The target is the bacterial UPF0102 protein H6739_17120, modelled with the sequence: MPSARRRAAYRAGLDAEERVAEHLEAAGWRIIARRWRGGRGELDLIARDGSRLRFVEVKLRQPGDPVGLECVSGHKLRRLRSAAEAFLMGYDGPLREACLMVALVEPGPDGVAIHLLDDPD

The starting binder is a nanobody (VHH) of 115 residues: QVQLQESGGGLVQAGGSLRLSCAASGSIVSIATITWYRQAPGKQREWVATMLTNGNTSYASSVEGRFTLSRDNAKNTVYLQMNSLKPEDTAVYYCNLLRRSDEYWGQGTQVTVSS

Backbone model:
């Protein structure tokens, strides 16, 4: 059986993803998929705003973690890009722009703070 | 203009099954991204499942293993098979088809799961 600490970490990750989904929807994005598996990776959320897509990795910030895009390893980024490419192969909706996004979740006294970081190409 | 007609909702006891249908008036189901959403009273609309044109399908964690999204291209109809229903699944369910810049919505079908 997983330890109580492992179970708490798993639930914290699930809560973080839901909070990011709510945050994106409040900002005008529509969630069109979650936990989408393809290529050699998995995307936590996929969001659409008109002809724009975001492939979202939710990252729970821990002490000492980087605050920029370097918080996601190059290996992880390659897996995320592979999954995004696989999604796009089957997507026939409007598309003018698509990029990866890291949603950095920081727990705080009044809930969580969410920082959205687009991959700059 | 393509029109969507949802059907198959209703009242069912917990543990039961329903199959929702979304019939399109034109030949679009095989070439569109298919998404189901649901909305319970007082809550935001929630993503349920998506099928891409190549058949790749994903589900919300709350329904994975219980719901199955499928399509019948000859009948131009999308299905959402819902098994092991829970009271938390009570909502109006909406079918969405997206083809290029064209987006189509059904008017919704009510699903009510009693305990």
């Amino acid at each position: 059986m997983p330890s109580a600490r492992r179970r708490a970490a798993y639930r914290a990750g699930l809560d973080a993803e839901e909070r990011v989904a709510e945050h994106l929807e409040a900002a005008g994005w529509r969630i069109i998929a979650r936990r989408w598996r393809g290529g050699r990776g998995e995307l936590d959320l996929i969001a659409r705003d008109g002809s724009r897509l975001r492939f979202v990795e939710v990252k729970l910030r821990q002490p000492g973690d980087p605050v920029g895009l370097e918080c996601v390893s190059g290996h992880k980024l390659r897996r995320l890009r592979s999954a995004a490419e696989a999604f796009l192969m089957g997507y026939d909706g409007p598309l003018r722009e698509a990029c990866l996004m890291v949603a950095l979740v920081e727990p705080g006294p009044d809930g969580v703070a969410i920082h959205l970081l687009d991959d700059p190409d | 203009q393509v029109q969507l007609q949802e059907s198959g909702g209703g009242l069912v006891q917990a543990g039961g099954s329903l199959r929702l249908s979304c019939a399109a008036s034109g030949s679009i189901v095989s070439i569109a991204t298919i998404t189901w959403y649901r909305q319970a009273p007082g809550k935001q609309r929630e993503w349920v499942a998506t099928m891409l044109t190549n058949g790749n399908t994903s589900y919300a964690s709350s329904v994975e293993g219980r719901f199955t999204l499928s399509r019948d291209n000859a009948k131009n109809t999308v299905y959402l098979q819902m098994n092991s229903l829970k009271p938390e699944d009570t909502a109006v369910y909406y079918c969405n088809l997206l083809r290029r810049s064209d987006e189509y919505w059904g008017q919704g079908t009510q699903v009510t799961v009693s305990s």

Residues are numbered sequentially along each chain, not by an antibody scheme. The site on the target comprises strand residues R30 to R34, W36 to G38 and R48, helical residues E25, A86, F87, M89 and G90, and loop residues R35 and Y91 to P94. The nanobody meets it with CDR2, CDR3 and part of its framework. All structures and binding effects described here are computed, and none has been measured. Each trial is compared with the reference, the best design up to that point, which is initially the starting nanobody.

The first trial makes the substitution R100S in CDR3, and predicted affinity is essentially unchanged. Both arginine and serine form a backbone-to-backbone hydrogen bond with target D92, which suggests that the long, charged side chain is dispensable. Elsewhere, binder S58 gains a hydrogen bond to the backbone of target R34, while binder Y37 loses one to the backbone of target I31. The reference keeps R100.

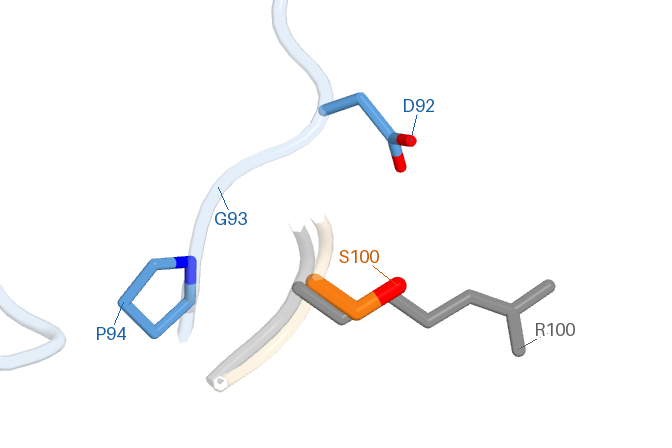
R100S beside target D92, G93 and P94, with the old side chain in gray, the new one in orange and target residues in blue. Only one of the repeated predictions is pictured each time, with dashes for its possible hydrogen bonds; the text follows the consensus of the predictions, so the two can differ.

In the second trial, R100W at the same position brings a large predicted loss. The variant cannot be placed reliably on the target, so its contacts are unknown. Since serine is tolerated, the likely difficulty is the bulk of the indole ring, which may prevent the backbone from reaching target D92. The substitution is discarded.

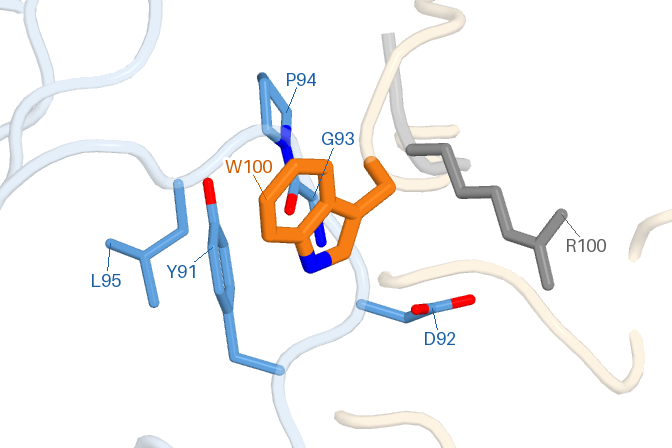
R100W overlaid on the reference pose, near target Y91 to L95.

The third trial combines I31L in CDR1 with Y59F in CDR2, and predicted affinity falls sharply. In the reference, binder I31 only grazes target D92, and binder Y59 only grazes target R34. The variant has no dependable binding geometry. Such marginal contacts do not explain the loss, which cannot be assigned to either substitution, and neither is kept.

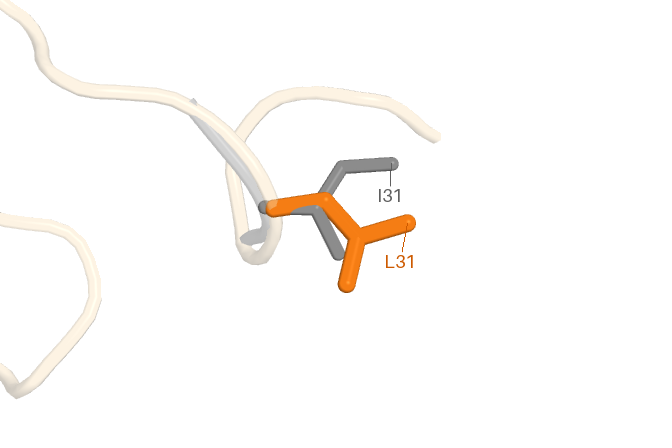
I31L overlaid on the reference pose, with no target residue near enough to be drawn.

With S58L in CDR2, the fourth trial, the modelled interface deteriorates severely. The original serine lies against target W36, and with leucine no convincing complex emerges. A hydrophobic residue might seem a good partner for tryptophan, but the space beside this ring may be too narrow for a branched side chain. Serine stays.

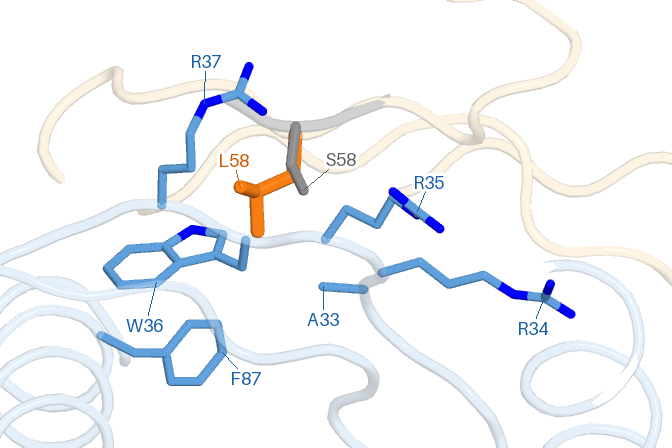
S58L overlaid on the reference pose, near target A33 to R37 and F87.

The fifth trial, L98G in CDR3, is expected to reduce affinity greatly. Leucine rests against target R48, Y91, G93 and P94, bridging the strand and loop portions of the site. The glycine variant finds no well-defined position. Removing the side chain presumably leaves a cavity and makes CDR3 more flexible, and the reference is unchanged.

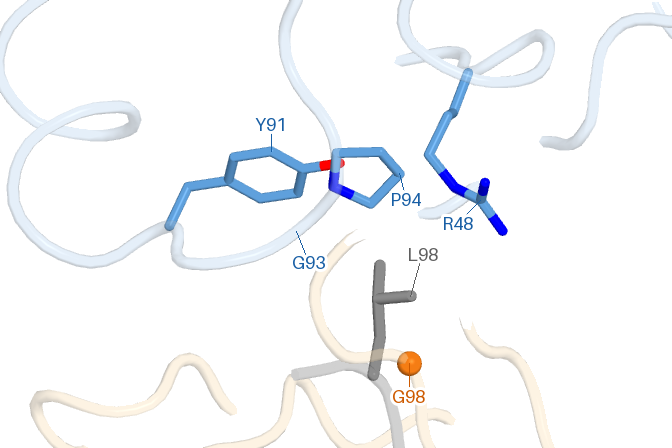
L98G with target R48, Y91, G93 and P94.

The sixth trial pairs N96S with R99Y, both in CDR3, for a large predicted loss. Binder N96 has only a glancing contact with target R30, whereas binder R99 lies against target D92 and forms a salt bridge with it. Tyrosine cannot supply that charge, and the variant's placement is uncertain. The lost pairing may contribute, but neither substitution is tested alone, and both are dropped.

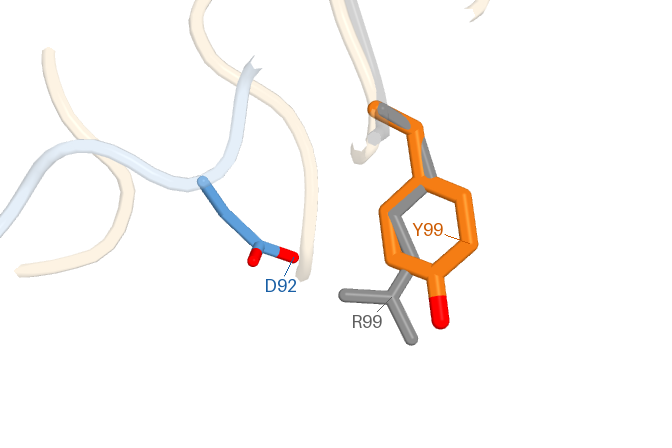
R99Y overlaid on the reference pose, next to target D92.

Predicted affinity falls steeply in the seventh trial, which introduces S101W in CDR3. The serine just brushes target P94. Tryptophan can stack on proline, but here it yields no trustworthy model of the complex, perhaps because so large a ring crowds the target loop or reshapes CDR3. It is not retained.

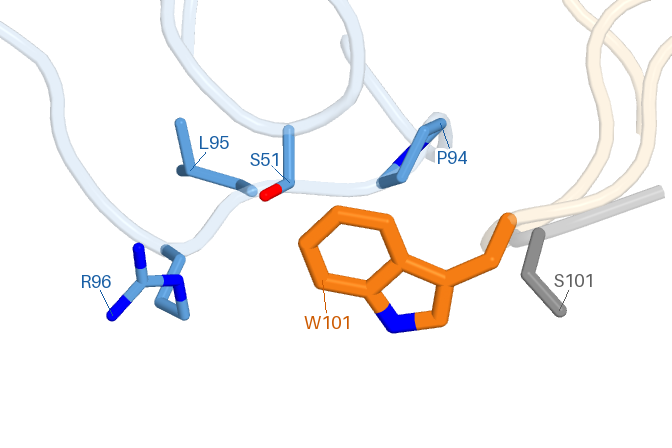
S101W overlaid on the reference pose, near target S51, P94, L95 and R96.

The eighth trial joins I31T to L98G, and the modelled interface deteriorates markedly. No reliable arrangement replaces the faint contact of binder I31 with target D92 or the packing of binder L98 on target R48, Y91, G93 and P94. Because L98G alone already causes a large predicted loss, the trial says little about threonine at position 31. Neither is carried forward.

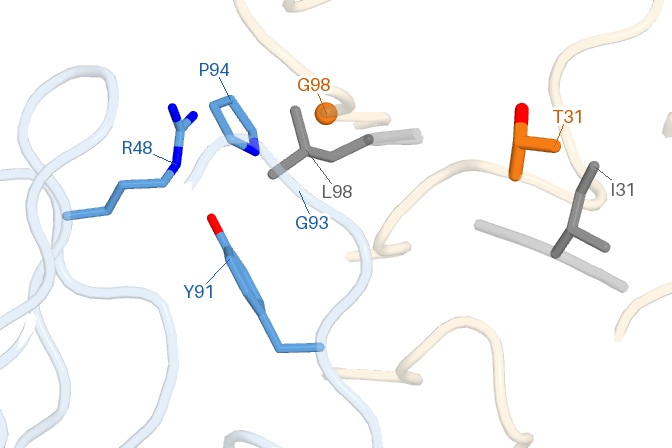
L98G and I31T, with target R48, Y91, G93 and P94.

S58K, the ninth trial, also gives a large predicted loss. Serine's contact with target W36 is exchanged for an unresolved binding mode. Lysine would bring a positive charge near target R34 and R37, but neutral leucine fares poorly too, so size is the simpler shared explanation. The reference stands.

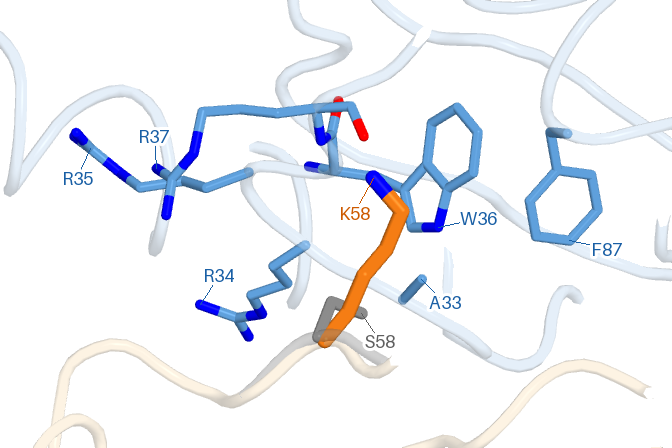
S58K overlaid on the reference pose, near target A33 to R37 and F87.

The tenth trial makes I31S in CDR1, and predicted affinity rises sharply. Serine, like isoleucine, makes only marginal contact with target D92. Binder L98 even loses its packing on target G93, and binder R99 its salt bridge with target D92, so the contacts do not account for the gain. A small polar residue may suit this exposed edge or the conformation of CDR1, though that is conjecture. The I31S design becomes the reference.

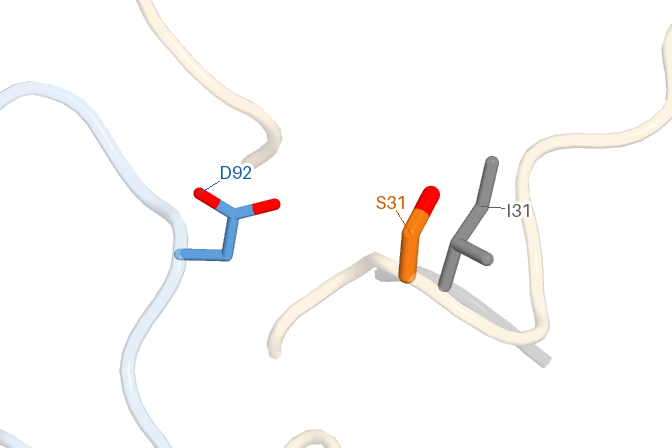
I31S beside target D92.

Against this reference, the eleventh trial, D102I in CDR3, is expected to reduce affinity substantially. The aspartate sits at the fringe of the interface, hardly reaching target P94, yet the isoleucine variant cannot be positioned with any certainty. So slight a contact does not explain the result, and the aspartate may instead support the shape of CDR3. It is kept.

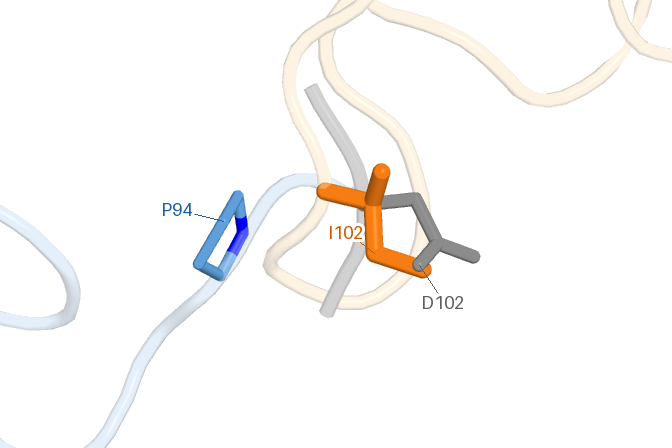
D102I overlaid on the reference pose, next to target P94.

The twelfth trial tries D102Y, and predicted affinity again falls far. The light contact with target P94 gives way to an ill-defined complex. An aliphatic and an aromatic replacement behave alike, which suggests that the small size or negative charge of aspartate matters more than added surface against the proline. Tyrosine is rejected.

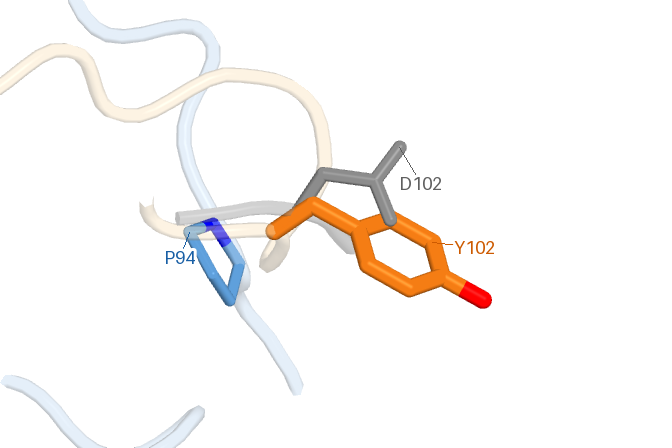
D102Y overlaid on the reference pose, next to target P94.

In the thirteenth trial, S58Y, the modelled interface deteriorates badly. Where serine fits against target W36, tyrosine produces no credible complex, despite its capacity for aromatic stacking. Hydrophobic, charged and aromatic replacements now share one outcome, and all are larger than serine, which points to a lack of room. The reference retains S58.

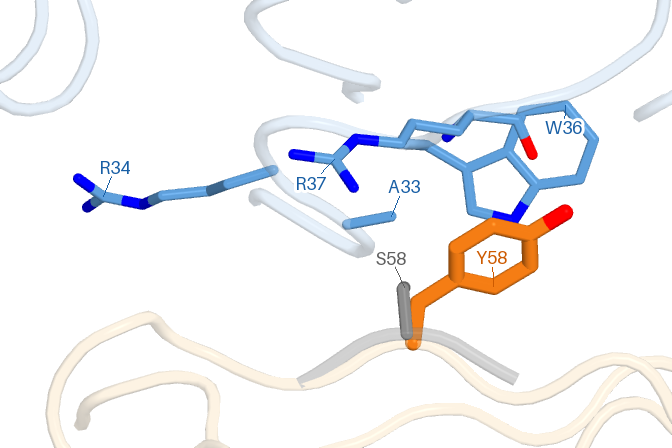
S58Y overlaid on the reference pose, near target A33, R34, W36 and R37.

The fourteenth trial combines T53S and S58L in CDR2 and incurs a large predicted loss. Binder T53 hydrogen-bonds to the backbone of target G90 through both its main chain and its hydroxyl, while binder S58 adjoins target W36. The variant has no reliable geometry. Serine preserves the hydroxyl at position 53, and the earlier result for S58L makes leucine the likelier cause. The pair is set aside.

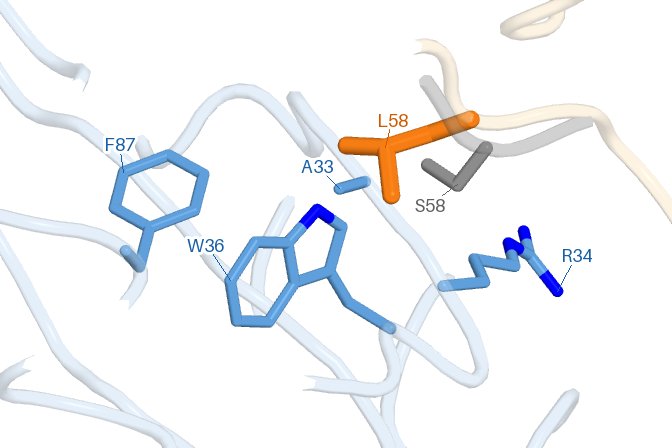
S58L overlaid on the reference pose, near target A33, R34, W36 and F87.

Predicted affinity falls heavily with T50V in CDR2, the fifteenth trial. The threonine hydroxyl forms a hydrogen bond to the backbone of target I32. Valine has almost the same shape but carries a methyl in place of that hydroxyl, and the complex is no longer well determined. This close comparison suggests that the hydrogen bond itself is important. Threonine remains.

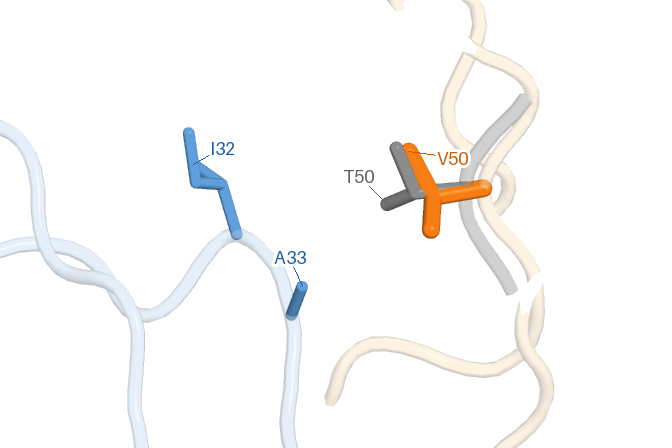
T50V overlaid on the reference pose, near target I32 and A33.

The sixteenth trial, L52I in CDR2, yields a clear predicted gain. Both residues nestle against target W36, F87 and G90, a largely nonpolar patch suited to an aliphatic side chain. The partners are unchanged, so the contacts alone do not explain the difference. Isoleucine, which branches closer to the backbone, may fit the patch more closely or steady CDR2. It joins S31 in the new reference.

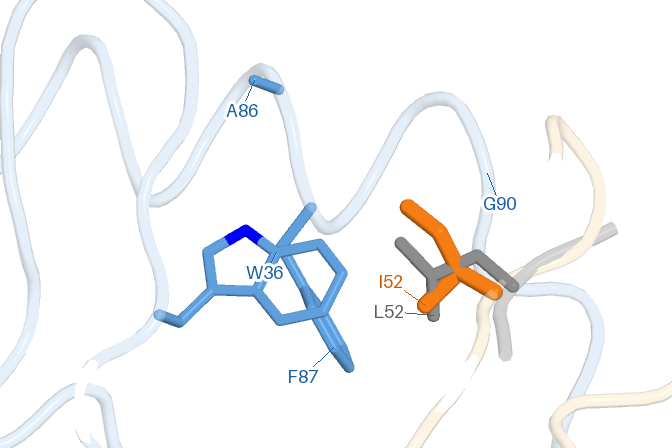
L52I with target W36, A86, F87 and G90.

In the seventeenth trial, T53S in CDR2 and L98M in CDR3 together are expected to enhance affinity clearly. Serine preserves threonine's hydrogen bonds and packing with target G90. In the current reference, binder L98 contacts target R48 and P94, whereas methionine contacts R48, Y91 and G93. Binder T33 also gains hydrogen bonds to the backbone of target G90 and D92, and binder R99 recovers its salt bridge with D92. The flexible methionine may let the target loop settle closer, but neither substitution is isolated, so the credit belongs to the pair. Both enter the reference.

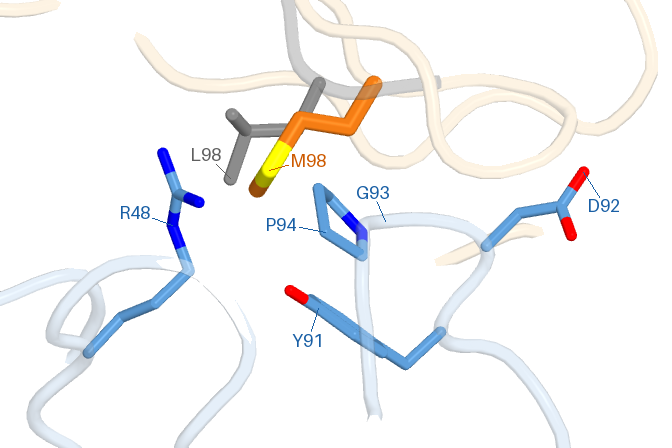
L98M with target R48 and Y91 to P94.

The eighteenth trial makes S53P and T57V in CDR2, and predicted affinity falls sharply. Binder S53 is hydrogen-bonded to target G90, while binder T57 only skims target W36. The variant lacks a dependable placement. Proline has neither a backbone NH nor a hydroxyl and constrains the loop, so it plausibly disrupts the pairing with G90, although T57V may contribute. Neither is adopted.

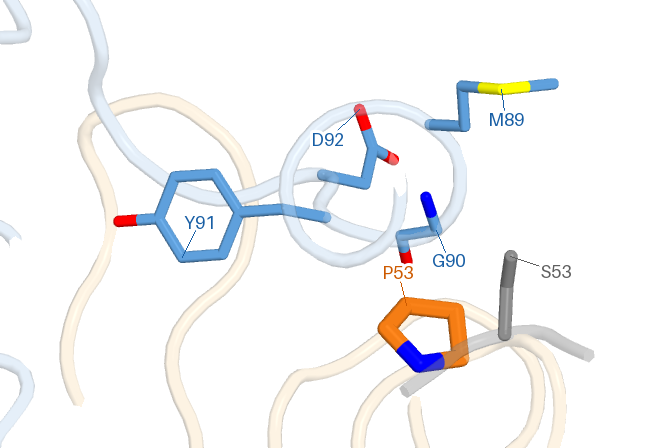
S53P with target M89 to D92.

The best design overall comes from the seventeenth trial and carries I31S, L52I, T53S and L98M. Its modelled interface is well defined, and its predicted affinity is far above that of the starting nanobody. Its sequence is: QVQLQESGGGLVQAGGSLRLSCAASGSIVSSATITWYRQAPGKQREWVATMISNGNTSYASSVEGRFTLSRDNAKNTVYLQMNSLKPEDTAVYYCNLMRRSDEYWGQGTQVTVSS

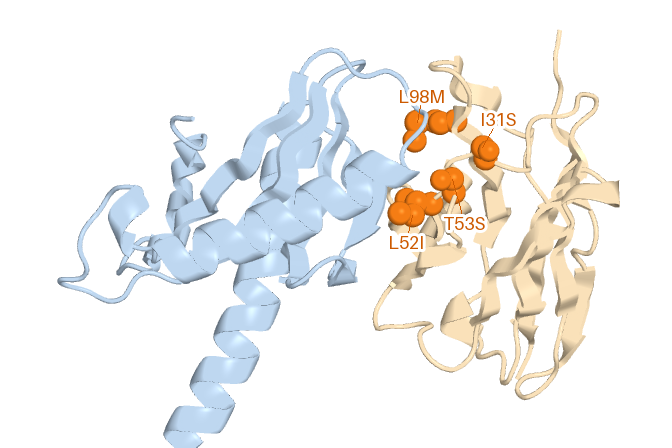
The final complex, with the target in pale blue, the binder in pale orange and the side chains that differ from the start as orange spheres.

Against this target, the predictions favor a binder that satisfies exposed backbone with small polar groups and places moderately sized hydrophobic residues between them. Binder T50 and S53 offer hydroxyls to the backbone of target I32 and G90, and binder T33 and residues 100 and 101 secure the target loop around D92. Binder position 52 suits isoleucine against target W36, F87 and G90. Position 98 needs a substantial nonpolar side chain against target R48 and Y91, with methionine favored in combination with S53. Position 58 is best left as serine, which in the final model touches target W36 and bonds to the backbone of R34.

Around this core, binder R99 pairs with target D92, binder E103 pairs with target R30 and R48, and framework Y37, W47 and W105 cover target R30 to R34, although no trial isolates their contributions. At the margins, the predictions favor serine at binder position 31 and aspartate at 102. They disfavor larger residues at 58, tryptophan at 100 or 101, glycine at 98, loss of the hydroxyl at 50 and, less certainly, proline at 53.